A tryptophan lies exposed on the β-sheet of the target, a bacterial CSD (cold-shock domain) protein, with tyrosine and phenylalanine rings beside it and charged loops around them. An 84-residue helical minibinder was modelled against this face. All structures and outcomes described here were computed, and none has been tested by experiment.

Target sequence: MAETQKQIPALRGTVLWFNHRRGYGFLKRADGEADLFVHYSGIDARGYRQLQPDQRVEFTVVAGEKGPMATNVRVVED

Starting binder sequence: SEEEEEEEFEELLEELMDLVGEYYEEIQKNDGNSEIREKYISKIKKIFPKLQKVAKKVEFKSAEAKMDLEKFRSLERFVKAIIN

Here is the predicted structure of the unmutated complex.
């Protein structure tokens, strides 16, 4: 039953830092690409929108007017 | 003094973090309006070289200081892409 997992491959990474008052931070990508901007609006609404350093996350990269950004960010258990 | 340089770094870093956050929020609300974008880029250009200069003077030895350095490095790369 691997078909559903292939459909939308999520990227993995960790939270470098997230400033809760300002509502944004950066993720370190597991694939070694440049650090990725994350705004609180890009965090999965079904969970808490507070990220903490070193948390493991899944996310999608989308093109933005200011470069690539993270969306559909969610904390993953490990 | 080392304490004065650390304080200046922290103040400039906080100011840059405020500007980047405001930049993102305002651009999103205004659908990429070029006047608003240029307003924030101008403000960032005024403080970013000062922050870079001060960052070279600070020793980032403690865990807290290393976290601040990591914030600066993330922002430095992001800001360079914005201001060309």
């Amino acid at each position: 039953m691997a078909e559903t997992q292939k459909q939308i491959p999520a990227l993995r990474g960790t939270v470098l830092w997230f400033n809760h008052r300002r509502g944004y931070g950066f993720l370190k990508r597991a694939d070694g690409e440049a650090d990725l901007f994350v705004h609180y609006s890009g965090i999965d609404a079904r969970g808490y929108r507070q990220l903490q350093p070193d948390q493991r996350v899944e996310f999608t990269v989308v093109a933005g007017e200011k470069g690539p950004m993270a969306t559909n960010v969610r904390v993953v258990e490990d | 003094s080392e304490e004065e340089e650390e304080e200046e770094f922290e103040e400039l870093l906080e100011e840059l973090m405020d500007l980047v956050g405001e930049y993102y929020e305002e651009i999103q609300k205004n659908d990429g309006n070029s006047e608003i974008r240029e307003k924030y880029i101008s403000k960032i250009k005024k403080i970013f070289p000062k922050l870079q200069k001060v960052a070279k003077k600070v020793e980032f030895k403690s865990a807290e200081a290393k976290m601040d350095l990591e914030k600066f490095r993330s922002l430095e790369r992001f800001v360079k892409a914005i201001i060309n």

The binder's first and third helices covered the target's W17, Y24, F26 and F37. Each step made substitutions in the working design, the best binder found up to that point, and was compared with it.

The first step was M17H. In helix 1, the binder's M17 packed against the target's W17, N19 and R22 and made a backbone hydrogen bond to target Y24. The predicted outcome was a large loss of binding. Histidine kept those contacts and added others with target Y24, while binder E14 lost its salt bridge to target R21. The contacts hardly explain so large a loss, though a rigid ring may fit here less well than a flexible chain.

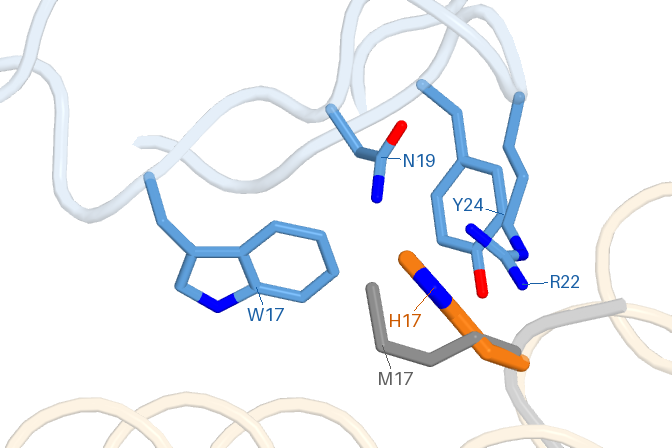
M17H, with the old side chain in gray, the new one in orange and the target's W17, N19, R22 and Y24 in blue. Here and below, any dashes link polar atoms that lie close in one sampled model; the discussion ignores those that don't recur across predictions.

R77Q replaced a helix 3 arginine that formed a salt bridge with target D35. Affinity was predicted to rise, and this became the working design. Glutamine packed against the target's A34 and D35 and hydrogen-bonded to the D35 backbone. Binder S74 also gained a hydrogen bond to target D35, binder Y24 gained one to target S41, and binder V20 reached target F37. The shorter, neutral side chain probably let the helices seat better.

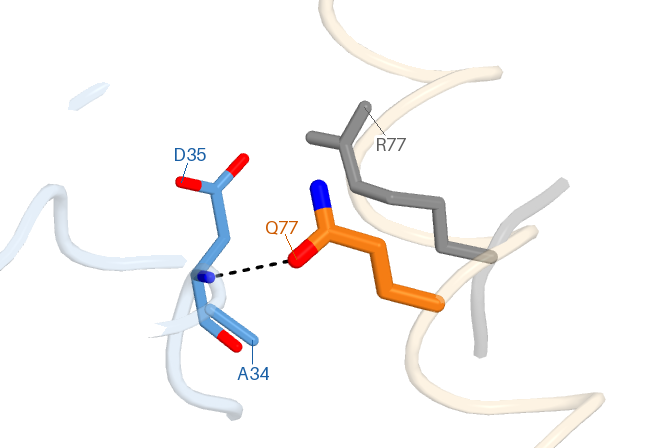
R77Q beside the target's A34 and D35.

F78Y added a hydroxyl to a helix 3 ring that rested on the target's F26 and F37. Relative to the working design, the variant was modelled as an equivalent binder, and it was not kept. Tyrosine preserved the packing and hydrogen-bonded to the backbone of target K66, but binder Y24 lost its bond to target S41. The two changes may have cancelled.

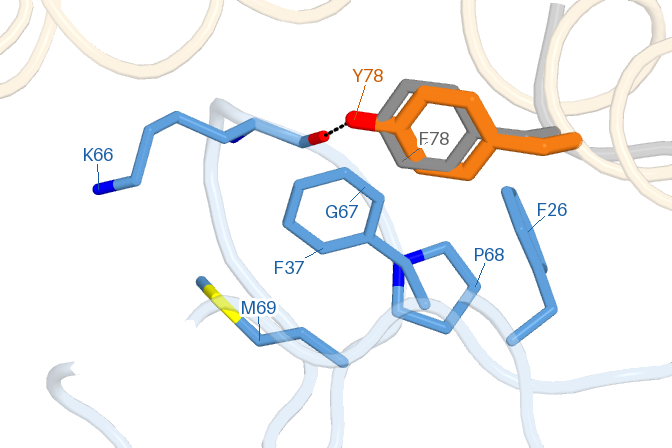
F78Y with the target's F26, F37 and K66 to M69.

E14L+M17Q altered two helix 1 residues, the glutamate paired with target R22 and the methionine lying against target W17. The computed result was a loss of binding. Leucine made no lasting contact, while glutamine hydrogen-bonded to target N19 but gave up the methionine's packing. Either the missing salt bridge or the missing packing could have been responsible.

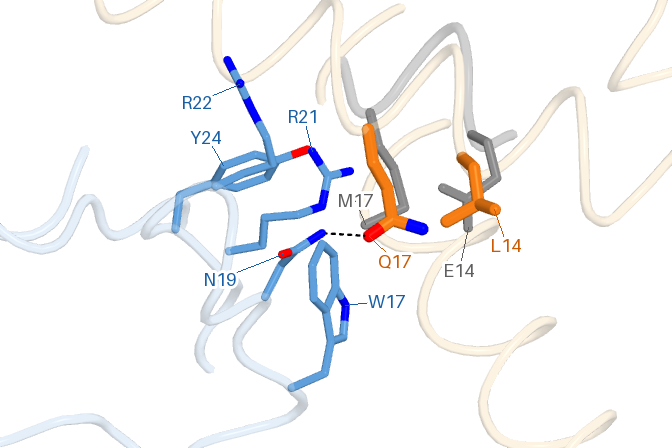
E14L+M17Q near the target's W17, N19, R21, R22 and Y24.

M17Q+S74D combined the same methionine substitution with a change in helix 3, where serine hydrogen-bonded to the target's W17 and D35. Affinity was predicted to fall. Aspartate kept the bond to the tryptophan but put a negative charge next to target D35, and Q17 of the binder again lacked packing on target W17. Repulsion between the carboxylates was a plausible cause, although this step did not isolate it.

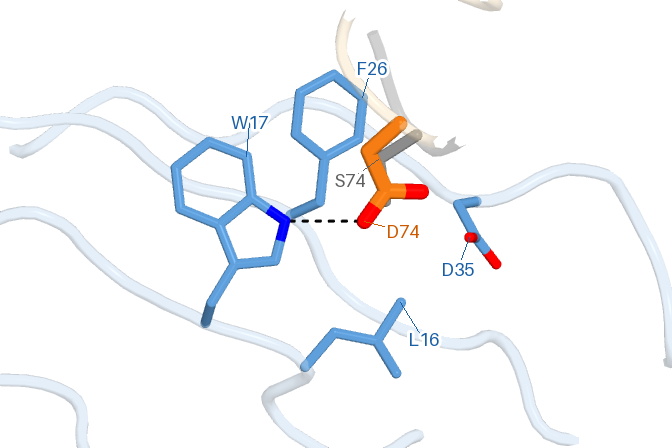
S74D among the target's L16, W17, F26 and D35.

E25N shortened and neutralized a helix 1 glutamate that packed against target H39 and hydrogen-bonded to it. The variant was predicted to bind about as well as the working design, which stayed unchanged. Asparagine kept the hydrogen bond without the packing, suggesting that a polar partner for the histidine was enough.

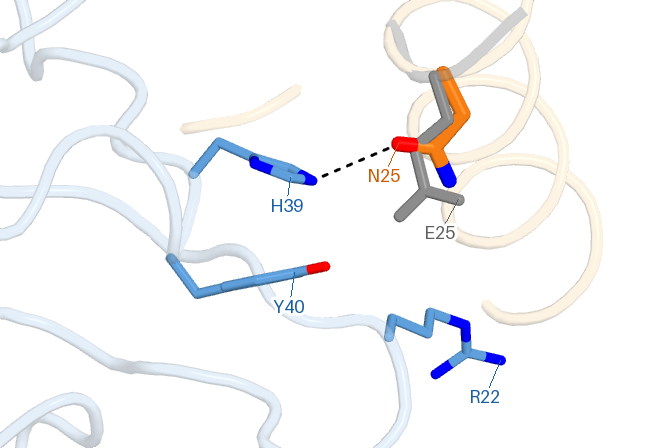
E25N with the target's R22, H39 and Y40.

Q77K returned a positive charge to the position where glutamine lay against the target's A34 and D35. The modelled outcome was a loss of binding. Lysine only grazed D35, and the contacts of binder V20 with target F37 and binder Y24 with target S41 disappeared. Since arginine had also done worse than glutamine, this site seemed to prefer an amide that could bond to the backbone over a long cation.

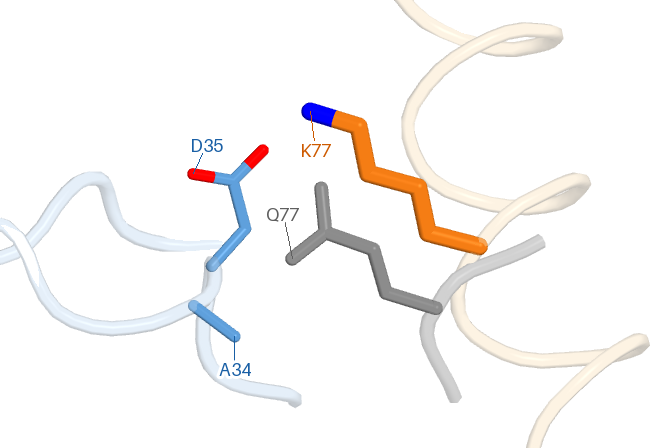
Q77K beside the target's A34 and D35.

M17F+I82V changed the methionine beside target W17 and a helix 3 isoleucine that lightly touched the target's K66 and G67. Predicted affinity dropped sharply. Phenylalanine packed on the target's W17, R22 and Y24, valine only brushed target K66, and binder S74 lost its hydrogen bond to the tryptophan. As with histidine, a ring at binder position 17 may have disturbed the fit, but the valine could also have contributed.

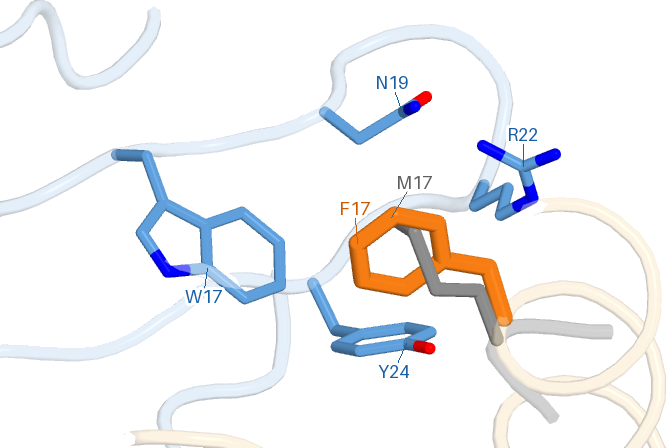
M17F against the target's W17, N19, R22 and Y24.

M17L+F78M exchanged two hydrophobic residues, the methionine on target W17 and the phenylalanine on the target's F26 and F37. Relative to the working design, this was computed to be a poorer binder. Leucine packed on the target's W17, R22 and Y24 but not N19, and the new methionine kept both phenylalanine partners. Binder Y24 lost the target's S41 and K66. Shape probably mattered as well as hydrophobicity, though the two effects could not be separated.

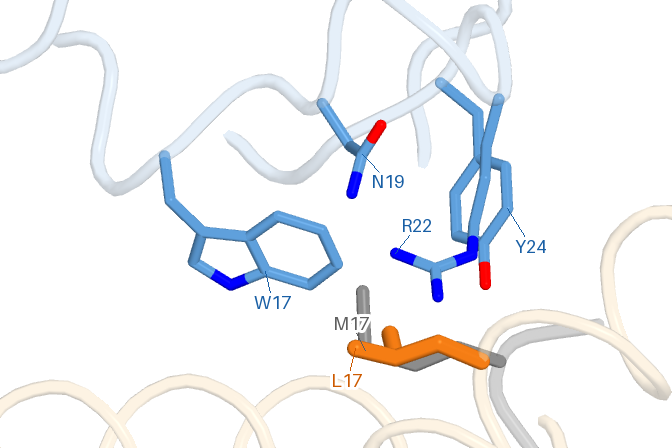
M17L with the target's W17, N19, R22 and Y24.

E70Q+A81I changed two helix 3 residues, a glutamate that skimmed the target's L16 and W17 and an alanine that packed on target P68. The predicted outcome was a gain in binding, and both substitutions joined R77Q in the working design. Glutamine now packed on target L16, and isoleucine offered the proline a larger nonpolar surface. Removing a charge near a leucine and filling space over a proline could each have helped, but neither was tried alone.

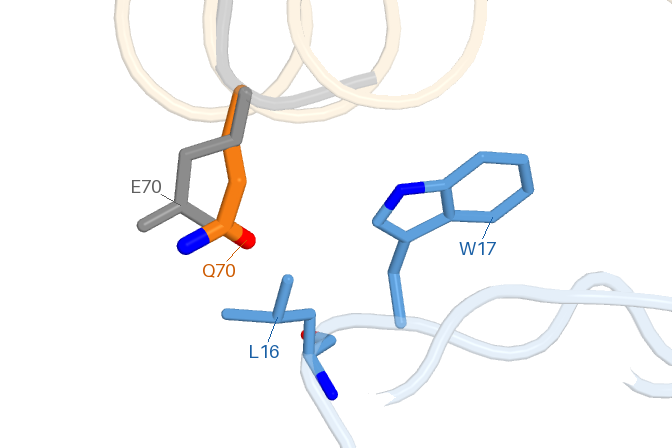
E70Q next to the target's L16 and W17.

G32N+I82L altered a loop glycine in slight contact with target E65 and the isoleucine at the edge of the target's K66 and G67. A large loss of affinity was predicted. Asparagine hydrogen-bonded to target E65, but leucine made no stable contact, and binder Y23 lost its packing and hydrogen bond with target K66. Glycine allows backbone angles that most residues resist, so the binder's loop may have been strained, though the leucine remained a possible cause.

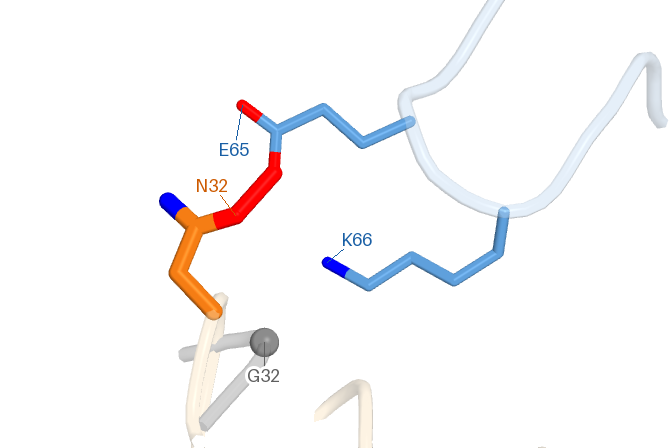
G32N near the target's E65 and K66, with the old binder superimposed on the new pose.

M17Q was then tried alone, replacing the methionine that packed on the target's W17, N19 and R22. The variant was modelled as an equivalent binder, and methionine was retained. Glutamine packed against target R22 and hydrogen-bonded to it, keeping the backbone bond to target Y24. A flexible, unbranched chain thus seemed acceptable even when polar. This cast suspicion on E14L and S74D in the earlier pairs, although the working design had since changed.

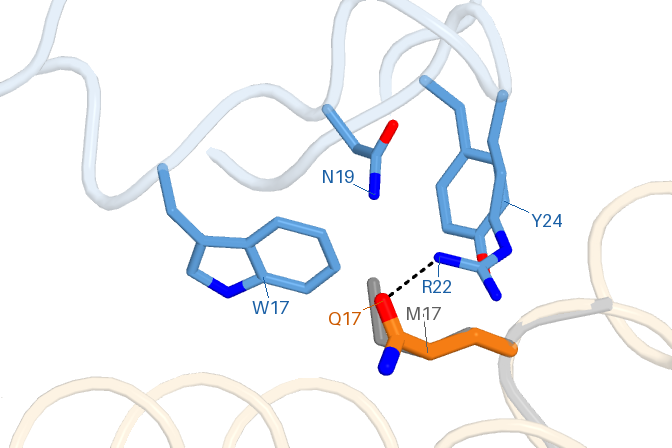
M17Q with the target's W17, N19, R22 and Y24.

L75F enlarged a helix 3 leucine that sat on the target's W17 and F26. The computed outcome was a large loss of binding. Phenylalanine kept both partners and reached target Y24, but binder V20 left target F37, binder Q70 left target L16, and binder Y23 lost its hydrogen bond to target K66. The bulkier ring probably propped the surfaces apart.

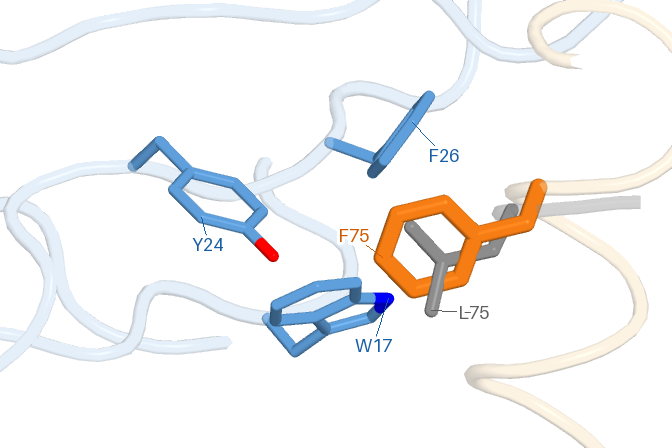
L75F among the target's W17, Y24 and F26.

M17L+Y24L changed the methionine beside target W17 together with the binder's Y24, a helix 1 residue that packed on the target's F37, H39, K66 and M69 and hydrogen-bonded to its S41. Affinity was predicted to fall steeply. Leucine at position 17 packed as it had before, whereas leucine at position 24 reached only the target's Y24 and F37. Losing the tyrosine's reach and hydroxyl was a likely cause, though not an isolated one.

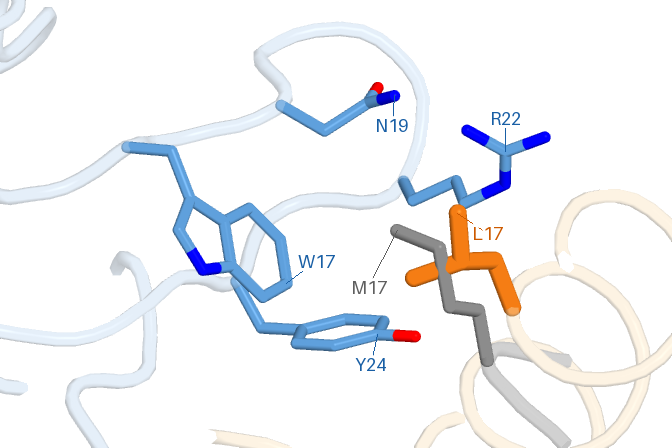
M17L beside the target's W17, N19, R22 and Y24.

I27S replaced a helix 1 isoleucine that packed against target K66. Relative to the working design, the variant was predicted to bind more weakly. Serine made only glancing contact with the lysine, and binder Y23 lost its bond to that residue's backbone, although binder I81 gained packing there. The lysine's long hydrocarbon stem probably needed a nonpolar neighbour at this position.

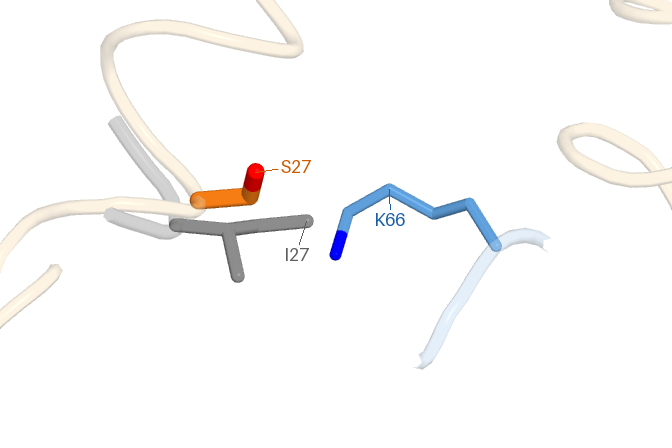
I27S beside the target's K66.

D18Y+I82S removed a helix 1 salt bridge to target R22 and the isoleucine bordering the target's K66 and G67. The modelled result was a loss of binding. Tyrosine scarcely reached the arginine. Serine hydrogen-bonded to the backbone of target K66, but binder Y23 lost its hold on that residue, and binder R37 lay close to its like charge. Both the lost ion pair and this rearrangement may have been costly.

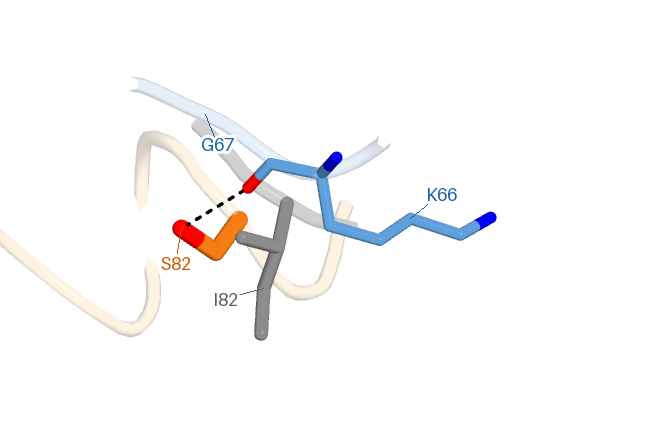
I82S with the target's K66 and G67.

E14D+Y24P shortened the glutamate paired with target R22 and replaced the binder tyrosine that spanned the target's F37, H39, S41, K66 and M69. Predicted affinity fell greatly. Aspartate preserved the salt bridge and backbone hydrogen bond, whereas proline touched only target K66. Proline was the likelier cause, since it removed the ring and tends to distort a helix, but it was not tested separately.

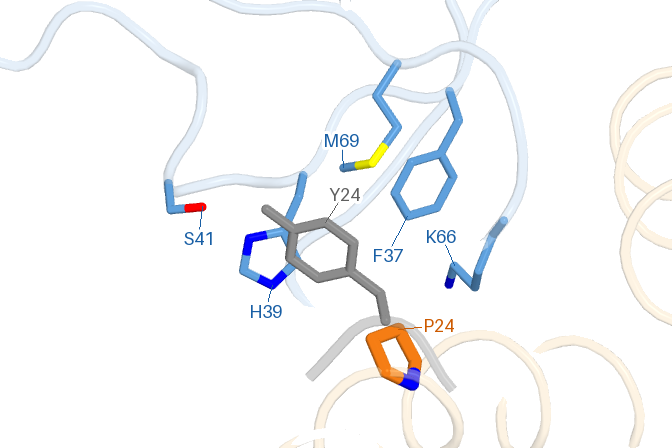
Y24P with the target's F37, H39, S41, K66 and M69.

L16Y changed a helix 1 leucine that made only marginal contact with target Y24. The variant was computed to be a far poorer binder. Tyrosine found no steady partner on the target, and binder V20, Y23 and Y24 all lost contacts. The effect was presumably indirect, perhaps through disturbed packing between the binder's own helices.

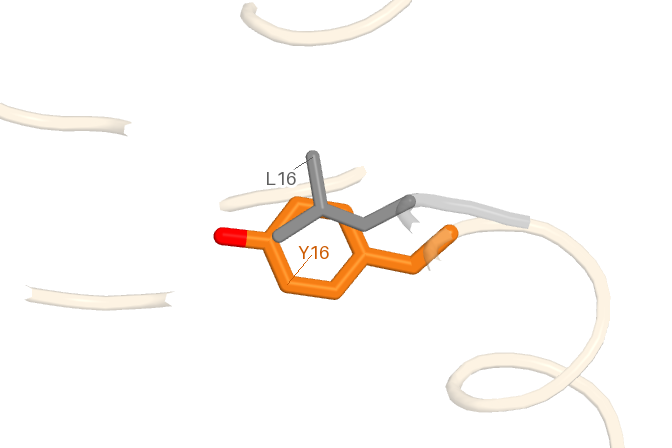
L16Y, with no target residue close enough to be drawn.

The best design overall carried E70Q+R77Q+A81I. It was predicted to bind far better than the starting design, with a confidently modelled interface.

Final binder sequence: SEEEEEEEFEELLEELMDLVGEYYEEIQKNDGNSEIREKYISKIKKIFPKLQKVAKKVEFKSAEAKMDLQKFRSLEQFVKIIIN

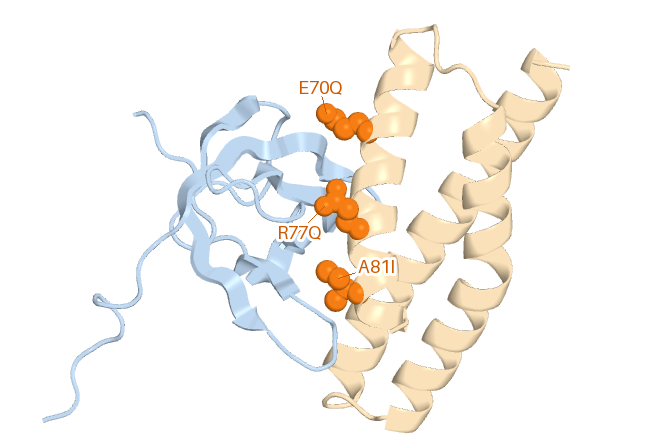
The final complex, with the target in pale blue, the binder in pale orange and the side chains that differ from the start as orange spheres.

The predictions favored close, uncrowded coverage of the target's aromatic face. Around target W17, this meant a flexible, unbranched methionine or glutamine at binder position 17, serine at 74 and leucine at 75. Phenylalanine or tyrosine at binder position 78 suited the target's F26 and F37, and the tyrosine at binder position 24 bridged from target F37 to S41. Binder V20 lay on target F37, a contact that vanished in most variants predicted to bind more weakly.

At the rim, the predictions favored acidic residues at binder positions 14 and 18 facing target R22, a hydrogen-bonding residue at 25 facing target H39, and isoleucine at 27 alongside Y23 against target K66. Glutamine at binder position 77 suited target D35 better than either cation, and glutamine at 70 with isoleucine at 81 did well as a pair. They argued against rings at binder positions 16, 17 and 75 and, from paired substitutions only, against an acid at 74 or the replacement of the binder's Y24, G32 or I82.